# A minibinder against an ATP-binding cassette domain-containing protein

The target was an ATP-binding cassette domain-containing protein from the Terrabacteria group.

Target sequence: MFENINISSDENKVYGFSGPNGSGKTLTFKTILGFVKPSSGQVFVNASVIRTDSLFAKDIGFALSEYNLLPNKSGLTNLKLLSLLPQTKEDNEIELLAYVGLNPTDDRKIKDYSLGMRQRLLIASALIGDKPILMFDEPTNALDEDGQQFMINLITDLKAKGKTILVSSHDAMFLKSVSNKLLYFNDGKVTREEDQQ

Starting minibinder sequence: MSEAQKALERFLWFALYLIDFSDDPARAAEKIADVSPENVESMKGDPERIKRLLEELAGMSPKEAAKKLEEFLEELR

The two are predicted to dock like this:
């Protein structure tokens, strides 16, 4: 059963989507973004009904492994393609690559990147456009302990800057360390909600 | 549906996403078509056919474009 989803950029919270792989977290993210039609109910993002008032959620920067990257292009080229989106200030793709721990002068095709490098690029792609809502689907996959700490610090910093953050993980300890509210998924449904400090 | 076809479908939905949010949809379609031929070929797509599709989508309302893309994808099976 799919209930109405209502997301607002002025909440300034980190929403943790907890559950095993295949529990419906990624499908829920795709539905929020507008890539998948909801089976029932509606999705509201900043009062706009997704797939009705707007085809896609315009206020969300996202990192989903299945989208937003061209395997045969460099990391820099991929980030520059995202600059076609409306922006409130000019992005610096070179600085974003360096910020996530990638070498901006690496001109290799991303299909030749390690899984950890591709994950870091996906994280950078979510930051393009300085969006008020950020969505990270399993952002610590393929990251070592230093990369996991980087993600904790990044999410903490983004929240301090006023962002609303949606983050999914099967790692309950990671989610507890960053989330203000936990949503527990099982069989494609939210089975429990839990407020954190 | 083959893995290549699934990849092409995801690419085209992402391309429509970029076009829909662009300040200049026609320019966005042109840039996407310019950078993507090798990726389109690796996904078993025809770069010239995809270029024409993107240009067409850029001239439509978002709802019309989504419907056109769905029809295009259904034709590919």
């Amino acid at each position: 059963m799919f209930e109405n989803i209502n997301i607002s950029s002025d909440e300034n919270k980190v929403y943790g989507f907890s559950g095993p792989n295949g529990s419906g977290k990624t499908l829920t993210f795709k539905t929020i973004l507008g890539f998948v039609k909801p089976s029932s109910g509606q999705v509201f993002v900043n009062a706009s009904v997704i797939r009705t008032d707007s085809l896609f959620a315009k206020d969300i920067g996202f990192a989903l492994s299945e989208y937003n990257l061209l395997p045969n292009k460099s990391g820099l080229t991929n980030l520059k393609l995202l600059s076609l989106l409306p922006q409130t200030k000019e992005d610096n793709e070179i600085e974003l690559l360096a910020y996530v721990g990638l070498n901006p002068t690496d001109d290799r095709k991303i299909k030749d990147y390690s899984l950890g490098m591709r994950q870091r690029l996906l994280i950078a792609s979510a930051l393009i456009g300085d969006k008020p809502i950020l969505m990270f689907d399993e952002p610590t996959n393929a990251l070592d302990e230093d990369g996991q700490q980087f993600m904790i610090n990044l999410i903490t910093d983004l929240k301090a800057k006023g962002k609303t953050i949606l983050v999914s993980s099967h790692d309950a300890m990671f989610l507890k360390s960053v989330s203000n509210k936990l949503l527990y998924f099982n069989d494609g449904k939210v089975t429990r909600e839990e407020d954190q400090q | 549906m083959s893995e290549a076809q699934k990849a092409l479908e995801r690419f085209l939905w992402f391309a429509l996403y970029l076009i829909d949010f662009s300040d200049d949809p026609a320019r966005a379609a042109e840039k996407i078509a310019d950078v993507s031929p090798e990726n389109v070929e690796s996904m078993k797509g025809d770069p010239e056919r995809i270029k024409r599709l993107l240009e067409e989508l850029a001239g439509m309302s978002p709802k019309e474009a989504a419907k056109k893309l769905e029809e295009f994808l259904e034709e590919l099976r």

All structures and binding effects described here were inferred by computation, and none was measured.

## Side chains facing target Leu70 and Leu55

The first mutant carried p.Phe11Val in helix 1 of the binder, where the phenylalanine had rested against target Leu70. It was predicted to bind far worse than the starting design, which remained the reference, the best design so far and the basis for the next mutant. The complex could not be modelled with confidence, so there were no new contacts to read. A short, β-branched valine may have failed to reach Leu70, or supported the helix less well.

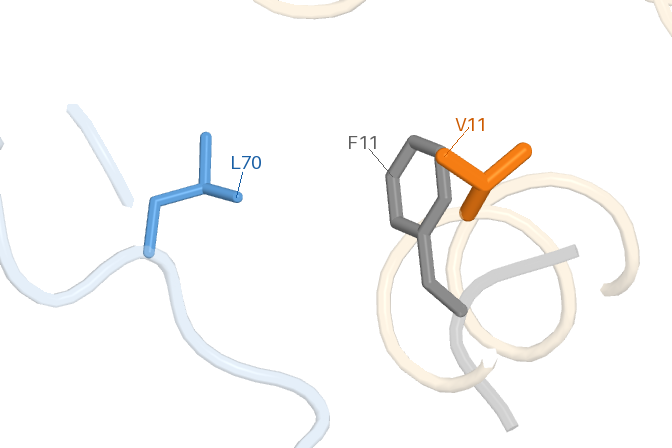
The p.Phe11Val site beside target Leu70, with the old side chain in gray, the new one in orange and the target residue in blue. The close-ups each come from a single predicted structure, whose polar contacts are dashed; some don't hold up in repeat predictions, and the text doesn't count them.

In helix 4, p.Pro62Leu replaced a proline that lay against target Leu55. Next to the reference, this mutant bound worse in the prediction and was dropped. The leucine still touched Leu55, so the contacts did not explain the loss. Proline's constrained backbone may have suited this spot better.

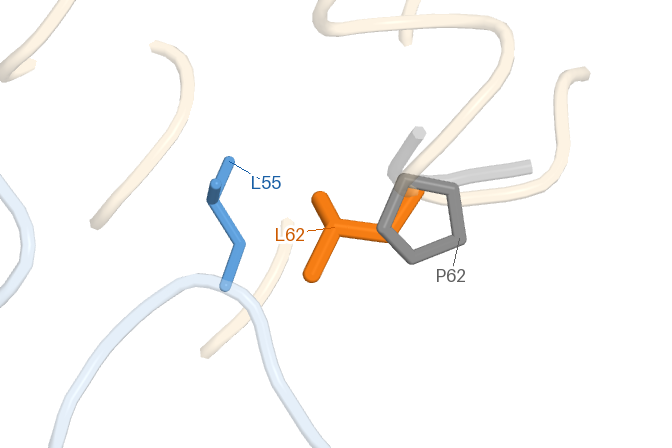
The p.Pro62Leu mutation with target Leu55.

The mutation p.Asn39Leu removed a helix 2 amide that contacted target Leu70 and Asn72 and hydrogen-bonded to both the backbone and side chain of Asn72. The computed result was a loss in affinity, and the asparagine stayed. Leucine lay against target Leu70 and Pro71 without those bonds, while binder Glu38 lost its contact with Asn72 and its salt bridge to target Lys109. The larger, nonpolar side chain may have changed how helix 2 sat on this loop, so the missing bonds were not necessarily the cause.

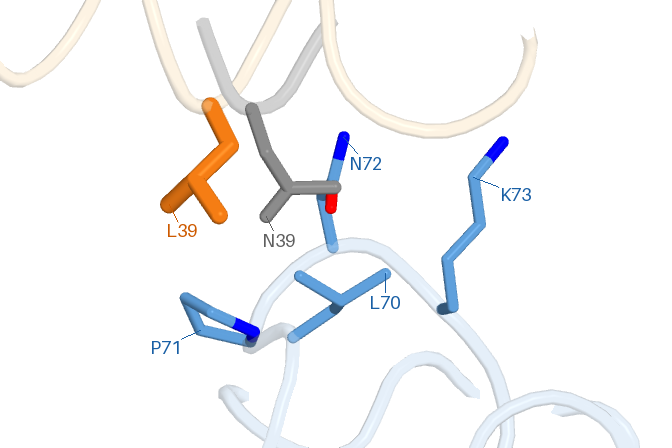
The p.Asn39Leu mutation with target Leu70, Pro71, Asn72 and Lys73.

## The end of helix 1 and the adjoining loop

With p.Phe21Gln, a polar side chain replaced a ring that touched target Phe56, Ala57, Lys58, Leu85 and Pro86. Predicted binding improved, and this mutant became the reference. Gln21 kept only the contacts with Lys58 and Leu85, so a broader footprint could not account for the gain. A slimmer, nonaromatic residue perhaps fitted more easily between these target loops.

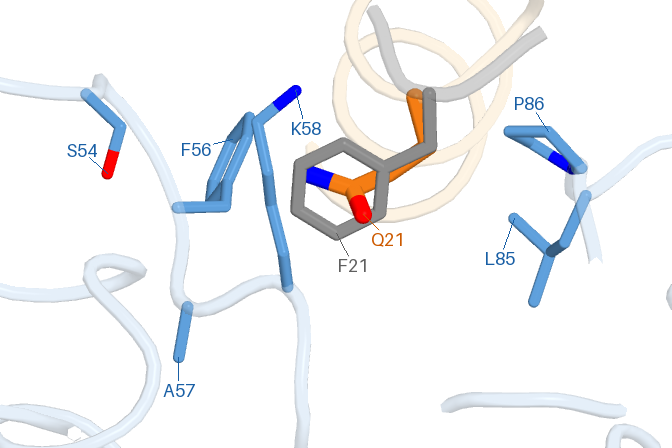
The p.Phe21Gln mutation among target Phe56, Ala57, Lys58, Leu85 and Pro86.

One helical turn back, p.Tyr17Leu shortened a side chain nestled among target Phe35, Phe56, Phe62 and Leu85. Introduced into the reference, it produced no net change in modelled binding and was not kept. Leucine retained the phenylalanine contacts but lost Leu85. Meanwhile, binder Gln21 gained a hydrogen bond to the backbone of target Ala57, and binder Val35 met target Leu81. An aliphatic group seemed adequate for this aromatic patch, although the new contacts may have offset a cost.

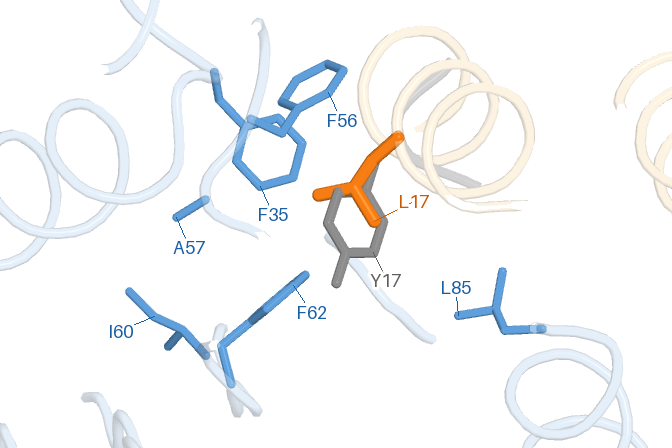
The p.Tyr17Leu mutation with target Phe35, Phe56, Phe62 and Leu85.

In the loop after helix 1, p.Ser22Ala took the hydroxyl from a residue that only grazed target Leu84. The computed effect was inconsequential, and the serine stayed. Alanine was just as marginal a partner for Leu84, suggesting that this position contributed little. Elsewhere, binder Arg10 lost contact with target Tyr67, and the backbone of binder Val35 lost its hydrogen bond to target Lys73.

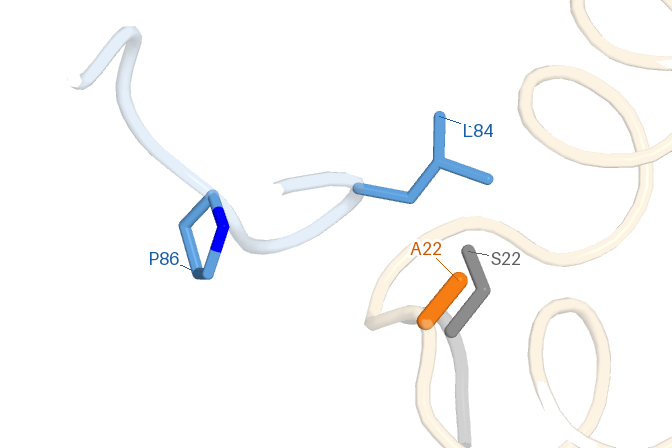
The p.Ser22Ala mutation near target Leu84 and Pro86.

## The target loop from Glu66 to Lys73

The helix 1 mutation p.Arg10Lys replaced an arginine that lay along target Glu66 and Tyr67 and hydrogen-bonded to the Glu66 backbone. Given this change, the binder was expected to bind no differently, and the reference stood. Lysine kept the positive charge and touched Glu66, but lost the hydrogen bond and Tyr67. The extra reach of the guanidinium group apparently added little.

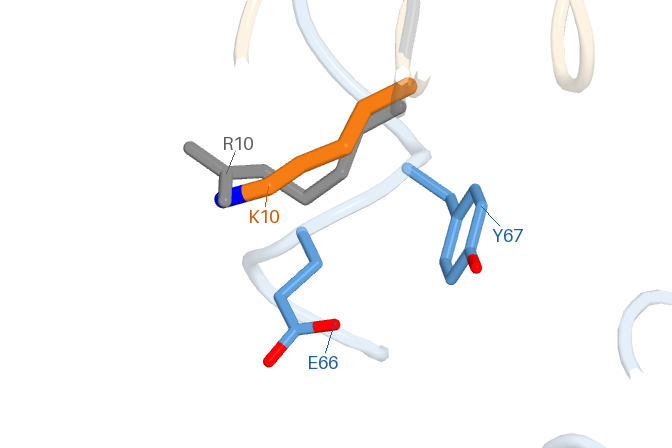
The p.Arg10Lys mutation with target Glu66 and Tyr67.

Back in helix 2, p.Asn39Ala trimmed the asparagine, which in this reference touched target Leu70 and Asn72 and bonded to the Asn72 backbone. The mutant was predicted to bind about as well as the reference and was set aside. Alanine scarcely reached either residue, and the backbone bond from binder Val35 to target Lys73 disappeared. Since the amide seemed dispensable, the earlier leucine had more likely suffered from its size or shape than from lost hydrogen bonds.

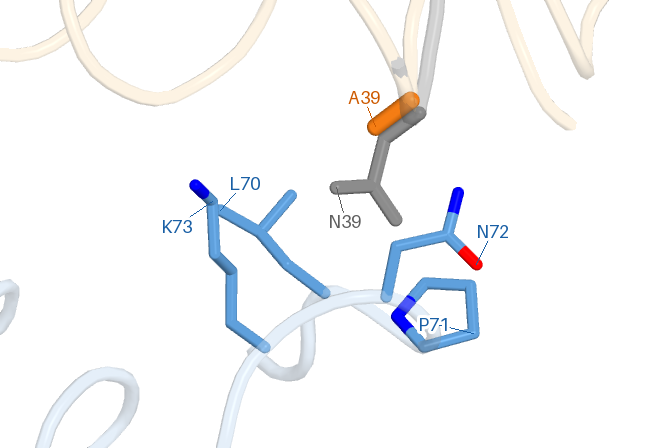
The p.Asn39Ala mutation beside target Leu70, Pro71, Asn72 and Lys73.

## Around target Leu55

The mutation p.Ala66Asp put a carboxylate on helix 4, where alanine had touched target Leu55. The calculation returned a gain in affinity, and this mutant, which also carried Gln21, became the reference. Asp66 kept the Leu55 contact and formed a salt bridge with target Arg51, a charge pairing that probably explained the gain. Other contacts shifted too: binder Val35 met target Leu81 but lost its backbone bond to Lys73, while binder Trp13 and Pro62 drew away from target Phe56 and Leu55, respectively.

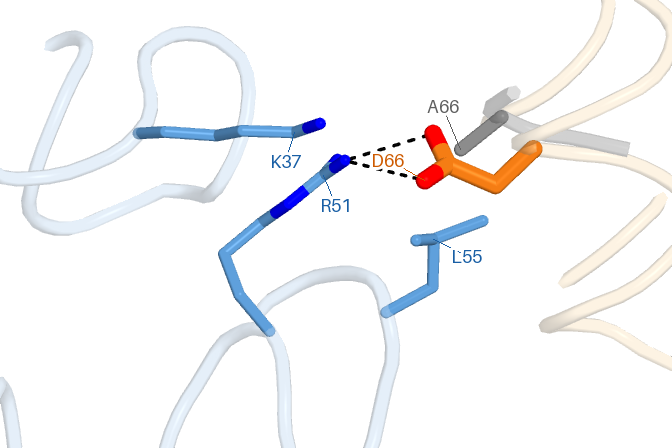
The p.Ala66Asp mutation with target Lys37, Arg51 and Leu55.

On helix 1, p.Leu16Trp enlarged a side chain that leaned on target Leu55 and Phe56. When it was introduced, predicted binding held steady, and the leucine was retained. Tryptophan had the same partners. Binder Trp13 regained target Phe56 and binder Ile32 reached target Leu84, while binder Val35 left target Leu81. There seemed to be room for a large ring, but little reward for it.

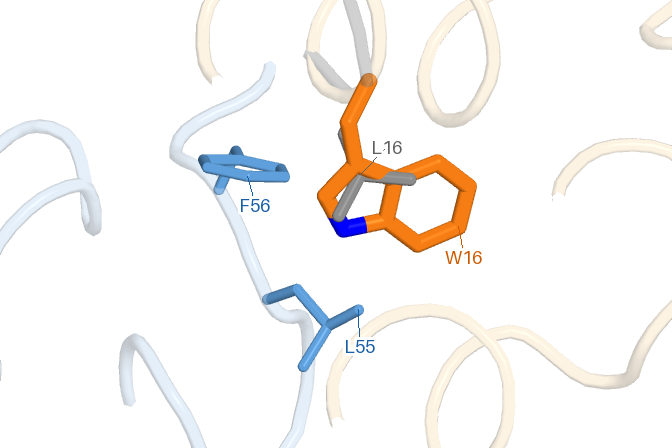
The p.Leu16Trp mutation against target Leu55 and Phe56.

## The binding faces of helices 1 and 2

With p.Phe14Asn, a small amide replaced a helix 1 ring that contacted target Phe62, Asn68 and Leu82. This produced no net change in computed binding and was not carried forward. Asparagine gave up those partners and touched target Tyr67 instead. Removing so much hydrophobic surface usually has a cost, and the contacts did not show why it had none here.

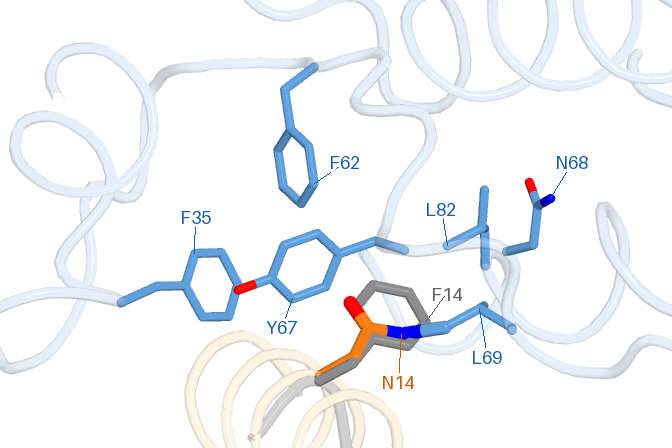
The p.Phe14Asn mutation with target Phe62, Tyr67, Asn68 and Leu82.

In helix 2, p.Glu38Asp shortened an acid that rested on target Asn72 and paired with target Lys109. The prediction rated it inconsequential, so the glutamate stayed. Asp38 lost the salt bridge but bonded to Asn72 through its own backbone, while binder Asn39 lost its bond to the Asn72 side chain. Binder Ile32 met target Leu84, and binder Val35 gained packing and a backbone hydrogen bond with target Lys73. Either these contacts compensated, or the salt bridge had been worth little.

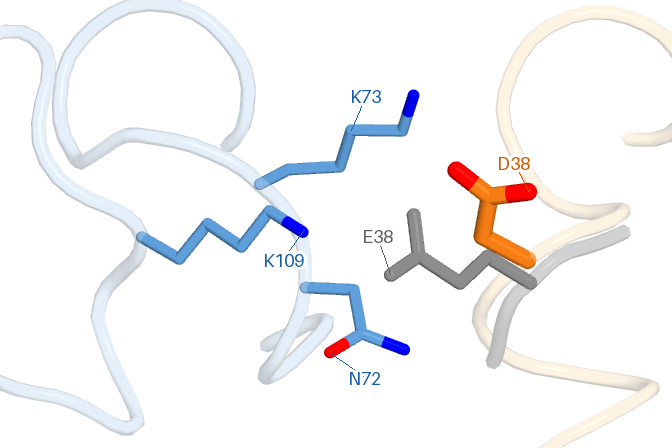
The p.Glu38Asp mutation with target Asn72, Lys73 and Lys109.

The mutation p.Asp20Ala removed a helix 1 charge lying against target Phe56. The binder was expected to bind no differently with it, and the reference was unchanged. Alanine still touched Phe56, suggesting that this contact did not need a carboxylate. Binder Asp23 and Pro62 picked up target Pro86 and Leu55, respectively, and binder Gln21 lost target Leu85.

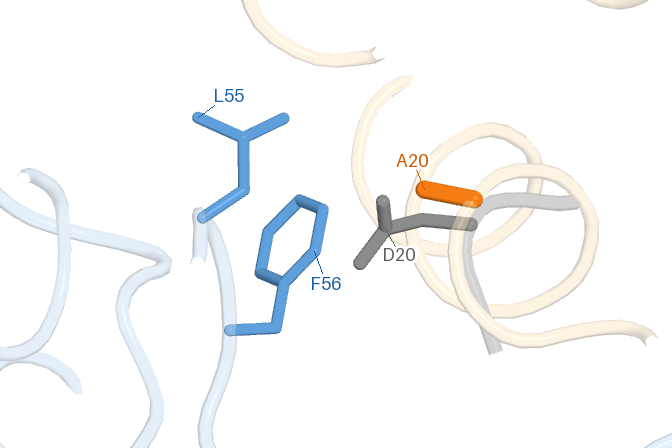
The p.Asp20Ala mutation near target Leu55 and Phe56.

Next, p.Phe14Leu put an aliphatic side chain in place of the ring that contacted target Phe62, Asn68 and Leu82. Next to the reference, the mutant bound about equally well in the model and was not adopted. Leucine only brushed target Phe35, Phe62, Tyr67 and Asn68, while binder Trp13 recovered target Phe56. Together with the asparagine mutant, this suggested that snug packing at position 14 was not essential.

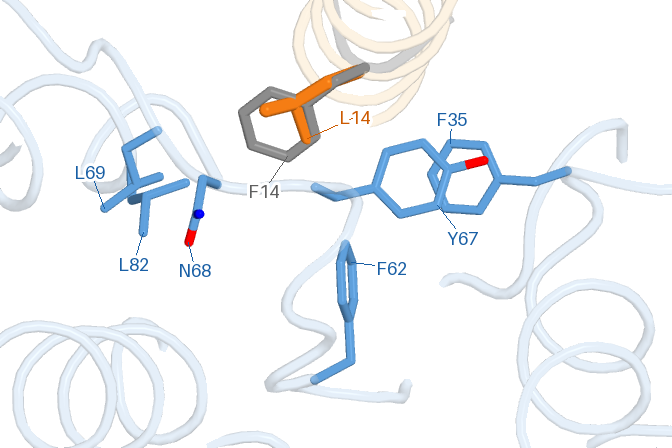
The p.Phe14Leu mutation among target Phe35, Phe62, Tyr67, Asn68 and Leu82.

At the end of helix 1, p.Gln21Ile exchanged the glutamine touching target Lys58 and Leu85 for a branched hydrophobic residue. Computed affinity was essentially unchanged, and the glutamine stayed. Isoleucine kept the same partners, although binder Leu18 lost Leu85. The earlier predicted gain here therefore seemed to owe more to removing the phenyl ring than to adding polarity.

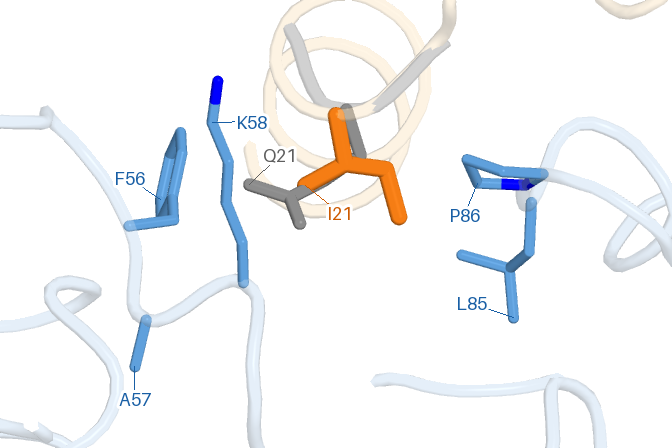
The p.Gln21Ile mutation with target Phe56, Ala57, Lys58, Leu85 and Pro86.

## Side chains facing target Lys37 and Leu84

In helix 4, p.Glu70Asp shortened the acid that formed a salt bridge with target Lys37. Modelled binding held steady, and the mutation was not kept. Aspartate preserved the bridge, and binder Trp13 again met target Phe56. The long, flexible lysine could presumably accommodate either acid.

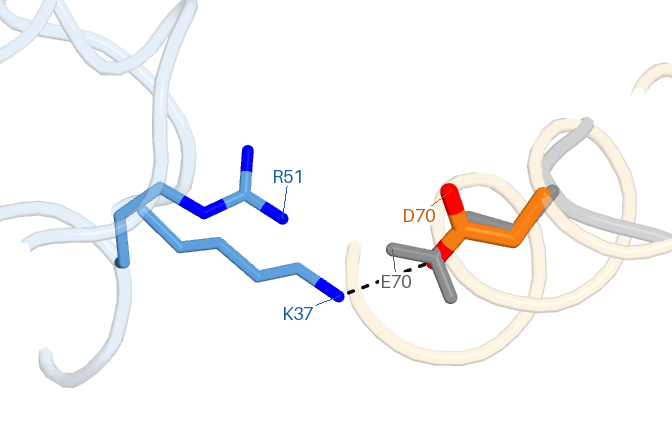
The p.Glu70Asp mutation with target Lys37 and Arg51.

In helix 2, p.Ala28Gly removed the methyl group from a residue in only glancing contact with target Leu84. It produced no net change in predicted binding, and the alanine stayed. Glycine likewise skimmed Leu84, so the position was probably too peripheral to matter much.

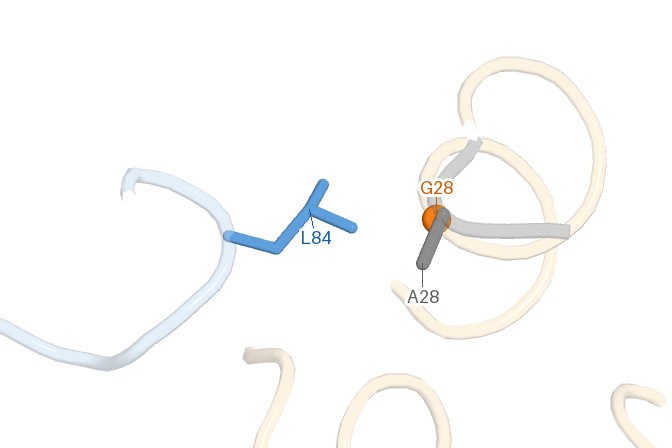
The p.Ala28Gly mutation near target Leu84.

## The whole interface

The best design overall carried p.Phe21Gln and p.Ala66Asp. It was predicted to bind far better than the starting design, and its interface was modelled with confidence.

Final minibinder sequence: MSEAQKALERFLWFALYLIDQSDDPARAAEKIADVSPENVESMKGDPERIKRLLEELAGMSPKEADKKLEEFLEELR

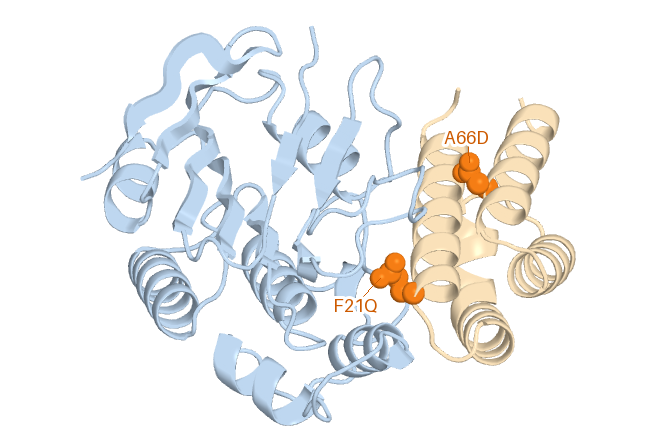
The final complex, with the target in pale blue, the binder in pale orange and the side chains that differ from the start as orange spheres.

The predictions favored a binder that laid a largely hydrophobic helix 1 across target Phe35, Leu55, Phe56, Phe62, Leu70 and Leu85. Binder Phe11, against target Leu70, appeared the most sensitive position, although valine was the only alternative tried. Positions 16 and 17 accepted either leucine or the aromatic residue tested, whereas positions 10, 14 and 20 tolerated smaller side chains. Binder Trp13 and Leu18 also made contact but were never varied.

Around that surface, the predictions favored a medium-sized, nonaromatic residue at binder position 21, either glutamine or isoleucine, and an aspartate at 66 to pair with target Arg51. Either acid served at binder positions 38 and 70, and asparagine or alanine at 39. The tolerated changes were tried singly and might not be harmless in combination. The choices that the predictions argued against were valine at 11, phenylalanine at 21, and leucine in place of binder Asn39 or Pro62.